# Shaping a nanobody against a bacterial PqqD family protein

How does a binder cover a surface that is both oily and charged? This site on a bacterial PqqD family protein spans strands and helices, with hydrophobic side chains lying among acidic ones. Burying the hydrophobic groups is generally favorable, but a charged or polar group that loses its water needs a new partner.

Target sequence: MAKENIYRKKDEIVARKIADETILVPIRGKLADMQRIFSLNPVADFIWTQLEKETPVEKILSLMIDEFDVEEKKAEEDLLELIDDFLTENLIEKVA

Starting nanobody: EVQLVESGGGLVQAGGSLRLSCVASGINILVGLRAWYRQPPGNERDWVATINPLFTDYADSVKGRFTVSRDNAKNTLYLQMNSLEPEDTATYYCWDYLKNIWGQGTLVTVSS

The two are predicted to dock like this:
């Protein structure tokens, strides 16, 4: 996955803050997709916010390292895994 | 990688209680739907309860007796089983929607 790639959240994904968690709810019309409701930990929430801004993946990685004081290799592994999970669950899309 | 391990099964008298645990290994950055299923001896695997960040749901046969809950800090899913009946005898499994994985199961035997 190229680090200059840009992803954005899909329009039908609603984010809500509940009990210090961000919850992603896919909506189609008035119907929530109950099988694809997800909770984001603080790191995932930070990444989700950058995706709303269409921040390139390589920039997101540097922001993660600064924000969480985490080792670069672990930050990269977590970021790429999370992007893959978001794509697999159709929560984000690549910007053409 | 995520692995699921169930525990807490055993032999209990009818009317008794047990609490099952399902521990997810690894660091969960994205947490979605999880469920409990059970397989009675010689029968198919049946849905018991579902939990996601917003709701819980239960099979009619266990409503009011079973409660599913989660502890995100411990990456653990619980099933509290009260007023147990012999027909609750089964191997209980947890399932994670996102990774589509199952645990190995924990056996619950309810004696009459």
């Amino acid at each position: 996955m190229a680090k200059e790639n840009i992803y954005r959240k899909k329009d039908e994904i609603v984010a809500r803050k509940i009990a210090d968690e961000t919850i992603l709810v896919p909506i189609r019309g008035k119907l929530a997709d109950m099988q694809r409701i997800f909770s984001l930990n603080p790191v995932a929430d930070f990444i989700w916010t950058q995706l709303e801004k269409e921040t390139p993946v390589e920039k997101i990685l540097s922001l993660m390292i600064d924000e969480f004081d985490v080792e670069e290799k672990k930050a990269e592994e977590d970021l790429l895994e999370l992007i893959d999970d978001f794509l697999t669950e159709n929560l984000i899309e690549k910007v053409a | 990688e995520v692995q699921l391990v169930e525990s807490g099964g055993g032999l209990v008298q009818a009317g008794g209680s047990l609490r099952l645990s399902c521990v997810a290994s690894g660091i969960n950055i994205l947490v979605g739907l999880r469920a409990w299923y059970r397989q009675p001896p010689g029968n198919e695997r049946d849905w018991v309860a579902t939990i996601n960040p917003l709701f819980t749901d239960y099979a009619d046969s266990v409503k009011g007796r079973f409660t599913v809950s989660r502890d995100n800090a411990k990456n653990t899913l619980y099933l509290q089983m009260n007023s147990l009946e012999p027909e609750d005898t089964a191997t209980y499994y947890c399932w994670d929607y996102l990774k589509n994985i199952w645990g190995q199961g924990t056996l619950v035997t309810v004696s009459s």

All structures and binding effects here come from computation rather than experiment.

At the start, the binder's CDR1 loop pairs its backbone with target Ser39 and Asn41, CDR2 lies against target Ile23, Met34 and Ile37, and CDR3 reaches target Glu81, Asp85 and Glu89. Each mutant is made from, and compared with, the best design so far, called the working design.

## 1. P53L and F55V

Q: What happens when CDR2 takes P53L and F55V?

A: Predicted affinity falls sharply, and the starting design stays. Binder Pro53 nestles among target Ile23, Ile37, Phe38 and Ser39, while binder Phe55 rests on target Met34. The mutant cannot be placed reliably. Proline's rigid ring may shape this loop, but the two changes cannot be judged separately.

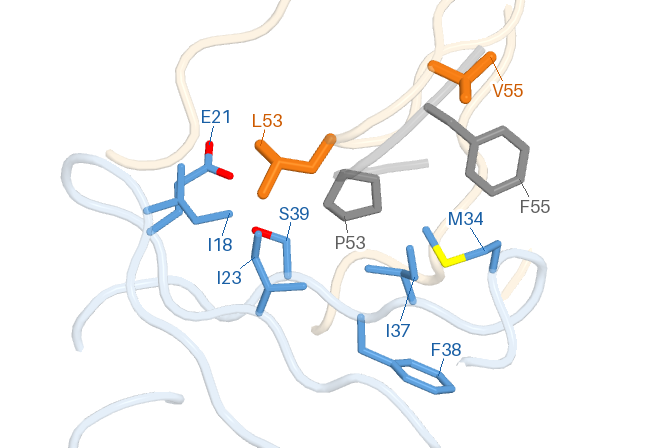
P53L and F55V near target Ile23, Met34, Ile37 and Phe38, with old side chains gray, new ones orange and target residues blue. In every panel, a dashed line is a polar contact in that particular model; the text counts only contacts that most of the models share.

## 2. Y97N and K99N

Q: How do Y97N and K99N in CDR3 affect binding?

A: They are predicted to weaken it greatly and are dropped. Binder Tyr97 only grazes the target, but Lys99 forms salt bridges with target Glu81 and Asp85. No dependable binding arrangement emerges, plausibly because a short, neutral asparagine cannot replace that charge pairing.

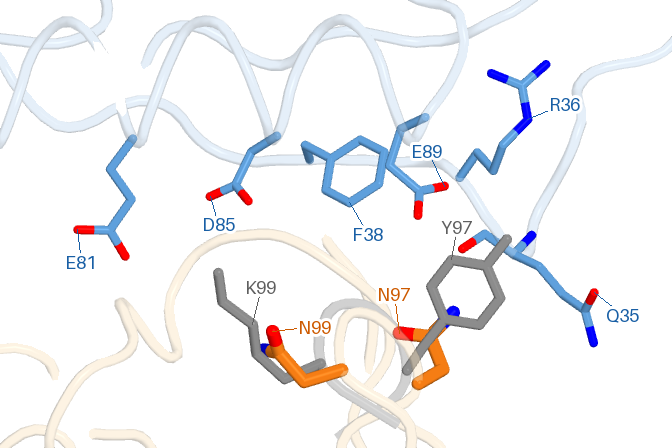
Y97N and K99N, with the mutant overlaid on the earlier pose, near target Gln35, Glu81, Asp85 and Glu89.

## 3. G32S and F55W

Q: What about G32S in CDR1 with F55W in CDR2?

A: This mutant is predicted to bind more weakly and is set aside. Binder Ser32 presses against target Phe38, which glycine only brushed. Binder Trp55 keeps the contact with target Met34 and adds a hydrogen bond to its backbone. These added contacts do not explain the loss.

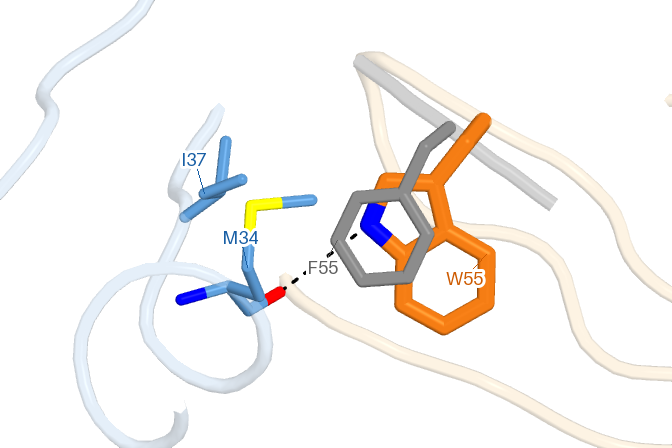
F55W beside target Met34 and Ile37.

## 4. V31Y

Q: What does V31Y alone do in CDR1?

A: Predicted affinity rises, and Tyr31 enters the working design. With either valine or tyrosine, this position makes a backbone-to-backbone hydrogen bond with target Ser39. The benefit belongs to this single change, although the unchanged contact does not reveal its cause.

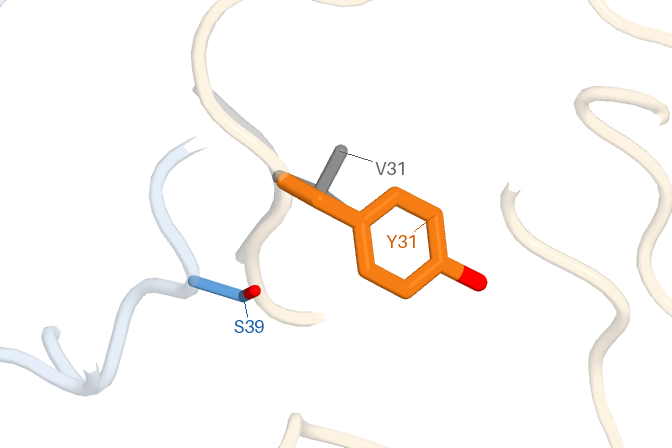
V31Y beside target Ser39.

## 5. I29Y and Y97K

Q: How does the design respond to I29Y in CDR1 and Y97K in CDR3?

A: The modelled interface deteriorates, so neither is kept. Binder Tyr29 preserves isoleucine's contacts with target Asn41 and Leu82, reaches Val43 and hydrogen-bonds to Asp78. Binder Lys97, however, loses tyrosine's hydrogen bond to target Glu89 and most of its contact with Gln35. The CDR3 losses may outweigh the new CDR1 contacts.

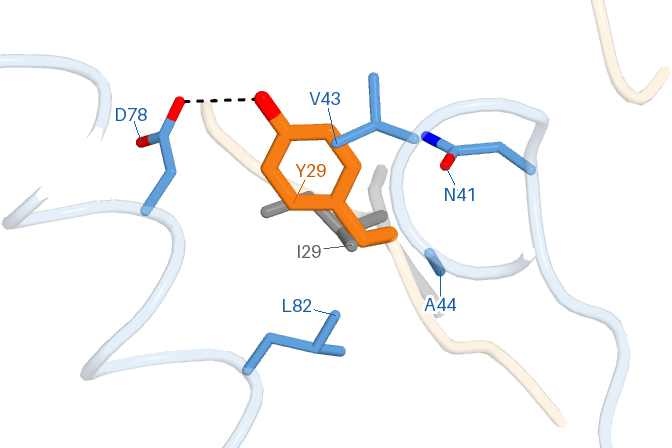
I29Y among target Asn41, Val43, Asp78 and Leu82.

## 6. L30F and L33N

Q: What follows from L30F and L33N, both in CDR1?

A: The pair is expected to hurt and is discarded. Binder Leu30 sits against target Phe38, Leu82 and Phe86, and phenylalanine extends that reach to Leu40, Asp85 and Leu91. Binder position 33 touches target Gln35 either way. Elsewhere, binder Tyr97 replaces Leu98 against target Phe38, and binder Tyr31 gains a hydrogen bond to target Glu21. The larger ring may disturb its neighbors, but the contacts offer no clear explanation.

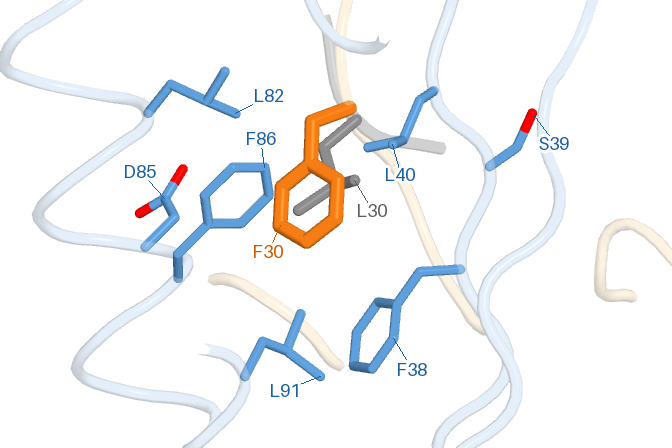
L30F among target Phe38, Leu40, Leu82, Phe86 and Leu91.

## 7. I29Q and L98S

Q: Suppose CDR1 takes I29Q and CDR3 takes L98S. What then?

A: The mutant is predicted to bind far more weakly, leaving the working design unchanged. Binder Ile29 contacts target Asn41 and Leu82, and binder Leu98 contacts target Phe38, Asp85 and Glu89. With both made polar, the nanobody's placement becomes uncertain, perhaps because two loops lose hydrophobic contact at once.

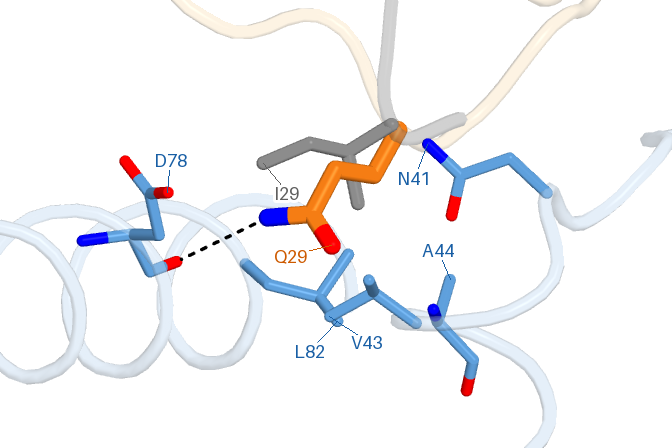
I29Q near target Asn41, Asp78 and Leu82.

## 8. I27T and K99R

Q: Where do I27T in CDR1 and K99R in CDR3 lead?

A: Predicted affinity falls steeply, and both are dropped. Binder Thr27 lies against target Asp78 and Glu81, whereas isoleucine made only glancing contacts. Binder Arg99 keeps the salt bridge to target Asp85 but loses the one to Glu81. Lysine's geometry may suit this acidic pair better, though threonine could share the blame.

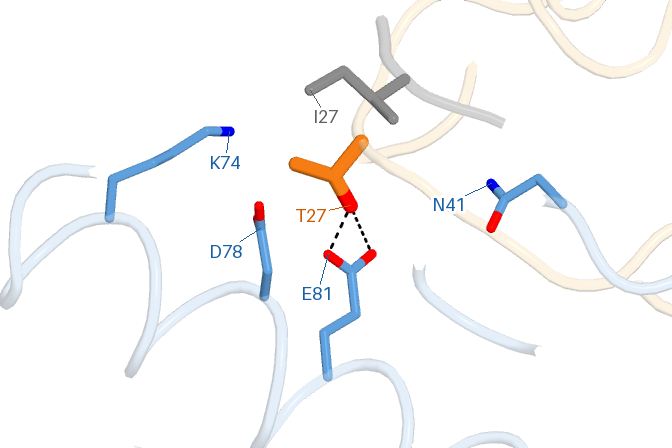
I27T near target Asn41, Lys74, Asp78 and Glu81.

## 9. Y31Q

Q: What is the effect of Y31Q in CDR1?

A: It is expected to hurt badly, so Tyr31 stays. Glutamine could in principle make the same backbone bond to target Ser39, yet no trustworthy complex results. The side chain therefore seems to matter, perhaps because valine and tyrosine both favor an extended backbone more than glutamine does.

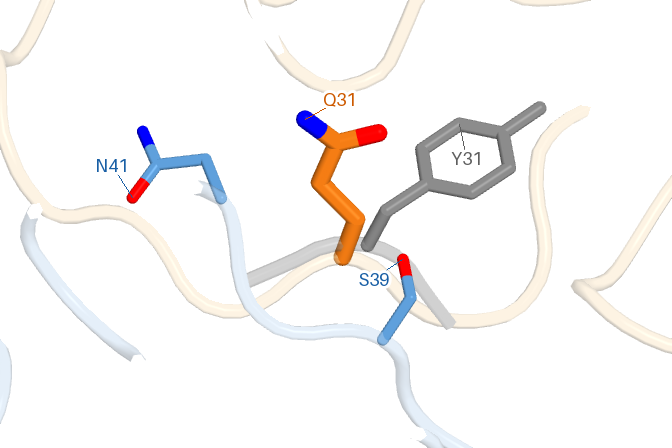
Y31Q beside target Ser39 and Asn41.

## 10. L30E

Q: And L30E, one position earlier?

A: The modelled interface deteriorates severely, and Leu30 is retained. The mutant has no well-defined position on the target. Glutamate would bring a negative charge to target Phe38, Leu82 and Phe86, where leucine sits, and the cost of stripping water from that charge is a likely cause.

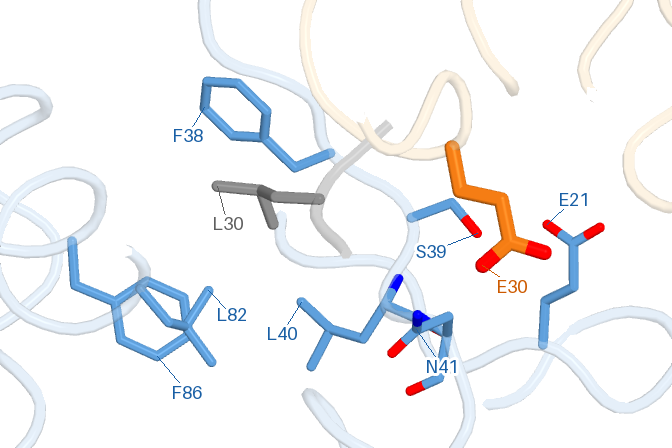
L30E, with the mutant overlaid on the earlier pose, near target Phe38, Leu82 and Phe86.

## 11. N28G and F55E

Q: What do N28G in CDR1 and F55E in CDR2 do together?

A: They are predicted to strengthen binding, and both join the working design. Binder Asn28 only skims target Asn41, while Gly28 also comes lightly against Val43, Ala44 and Leu82. Binder Glu55 gives up phenylalanine's contact with target Met34 and finds no lasting partner. Glycine may let CDR1 settle closer, although its contribution is not isolated.

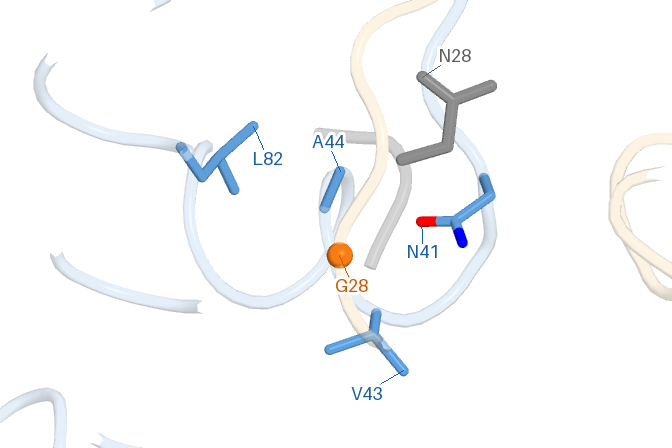
N28G, with the old binder overlaid on the new pose, near target Asn41, Val43, Ala44 and Leu82.

## 12. N52A and P53Y

Q: How does a mutant with N52A and P53Y in CDR2 fare?

A: It is predicted to bind much more weakly and is not kept. Binder Asn52 has only slight contact with target Met34, whereas binder Pro53 fits against target Ile23, Ile37, Phe38 and Ser39. The new complex is too uncertain to interpret. As in mutant 1, losing proline is the suspected cause, but again it does not change alone.

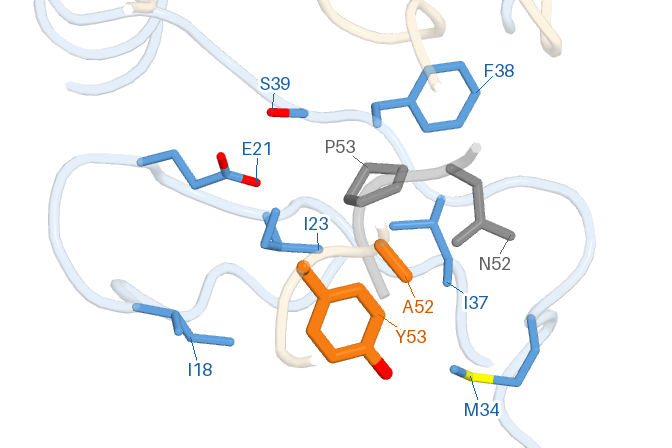
N52A and P53Y near target Ile23, Met34, Ile37 and Phe38.

## 13. I27L and I29K

Q: What should we expect from I27L and I29K in CDR1?

A: The mutant is predicted to bind more tightly and becomes the working design. Binder Leu27 keeps its backbone-mediated bonds with target Asn41 and Asp78 and its contacts with Met64, Val70 and Lys74, though it leaves Val43. Binder Lys29 holds target Asn41 just as isoleucine did.

Elsewhere, binder Leu30 gains contact with target Glu89 and binder Ala73 with target Pro42, while binder Val2 loses a hydrogen bond to target Glu81. The benefit may come from a subtle adjustment of the overall fit.

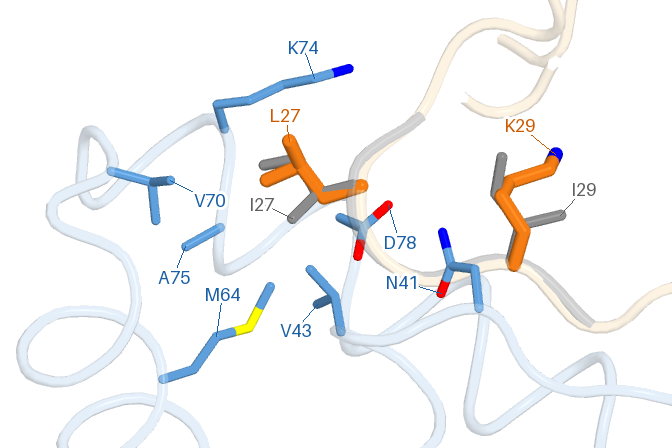
I27L and I29K among target Asn41, Met64, Val70, Lys74 and Asp78.

## 14. G26T and L98P

Q: What comes of G26T in CDR1 with L98P in CDR3?

A: The modelled interface improves, and both are carried forward. Binder Thr26 hydrogen-bonds to target Asp78, which glycine hardly reached, and binder Val2 and Ser25 gain backbone hydrogen bonds with target Glu81 and Lys74, respectively. Binder Pro98 stays against target Glu89, while binder Tyr97 takes over the contact with target Phe38. Binder Lys29 loses some contact with target Asn41. The added hydrogen bonds may explain the gain, as may a stiffer CDR3.

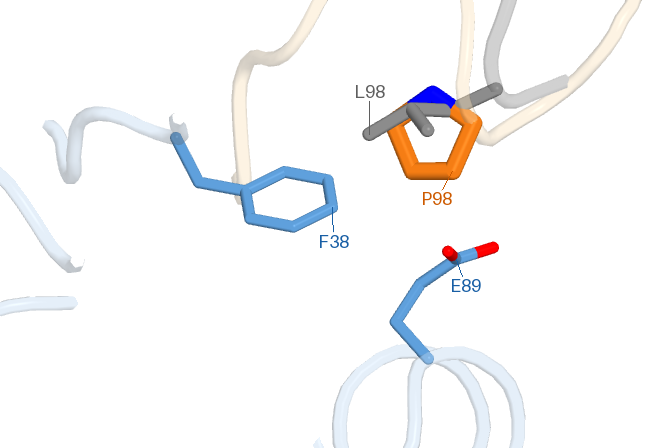
L98P beside target Phe38 and Glu89.

## 15. G28R and R34K

Q: What happens with G28R and R34K in CDR1?

A: Predicted affinity falls a long way, and the working design stands. Binder Arg28 retains only glycine's faint contact with target Asn41, and binder Lys34 loses arginine's light touch on target Ser39. The nanobody shifts. Its Lys29 gains a salt bridge with target Asp78, but its Val2, Ser25 and Thr26 lose their hydrogen bonds. Arginine may be too large for position 28.

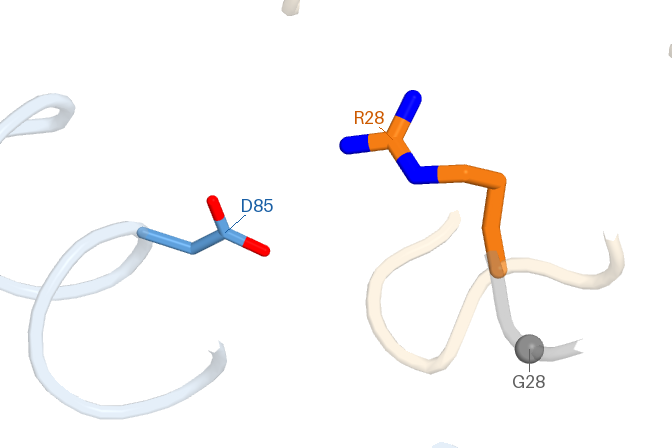
G28R, with the old binder overlaid on the new pose, shown with target Asp85.

## 16. G28E

Q: What does G28E do on its own?

A: It is predicted to weaken binding greatly, so Gly28 stays. Like arginine, glutamate loses the light contacts with target Val43, Ala44 and Leu82. The same hydrogen bonds disappear, and the same salt bridge forms. Since opposite charges give similar results, size or the loss of glycine's backbone freedom is a likelier cause than charge.

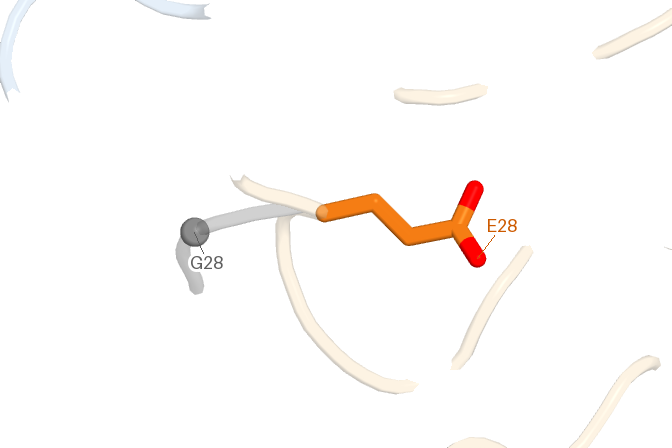
G28E, with no target residue close enough to be drawn.

## The resulting design

The best design overall is mutant 14, which carries G26T, I27L, N28G, I29K, V31Y, F55E and L98P. It is predicted to bind far more tightly than the start, and its interface is modelled with confidence.

Final sequence: EVQLVESGGGLVQAGGSLRLSCVASTLGKLYGLRAWYRQPPGNERDWVATINPLETDYADSVKGRFTVSRDNAKNTLYLQMNSLEPEDTATYYCWDYPKNIWGQGTLVTVSS

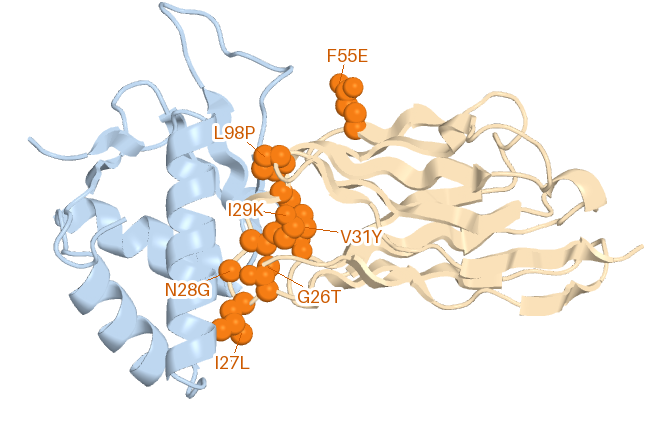
The whole final complex, with the target pale blue, the binder pale orange and side chains that differ from the start as orange spheres.

## What this target wants from a binder

The predictions favor a CDR1 whose backbone bonds to target Ser39 and Asn41. Single changes give the clearest preferences: glycine over glutamate at binder position 28, leucine over glutamate at 30, facing target Phe38 and Phe86, and tyrosine over valine or glutamine at 31.

Paired changes give more tentative support to binder Thr26 bonding with target Asp78, binder Leu27 against target Met64 and Val70, and binder Pro53 against target Ile23 and Ile37. In CDR3, the favored design sets Tyr97 and Pro98 against target Glu89, and binder Lys99 between target Glu81 and Asp85. Binder positions 29 and 55 can accept lysine and glutamate, respectively.

The predictions argue against long side chains at binder position 28, an acid at 30 and, less certainly, replacing Pro53 or Lys99. They also caution against adding bulk simply to touch more of the target, since several mutants gain local contacts while predicted affinity falls.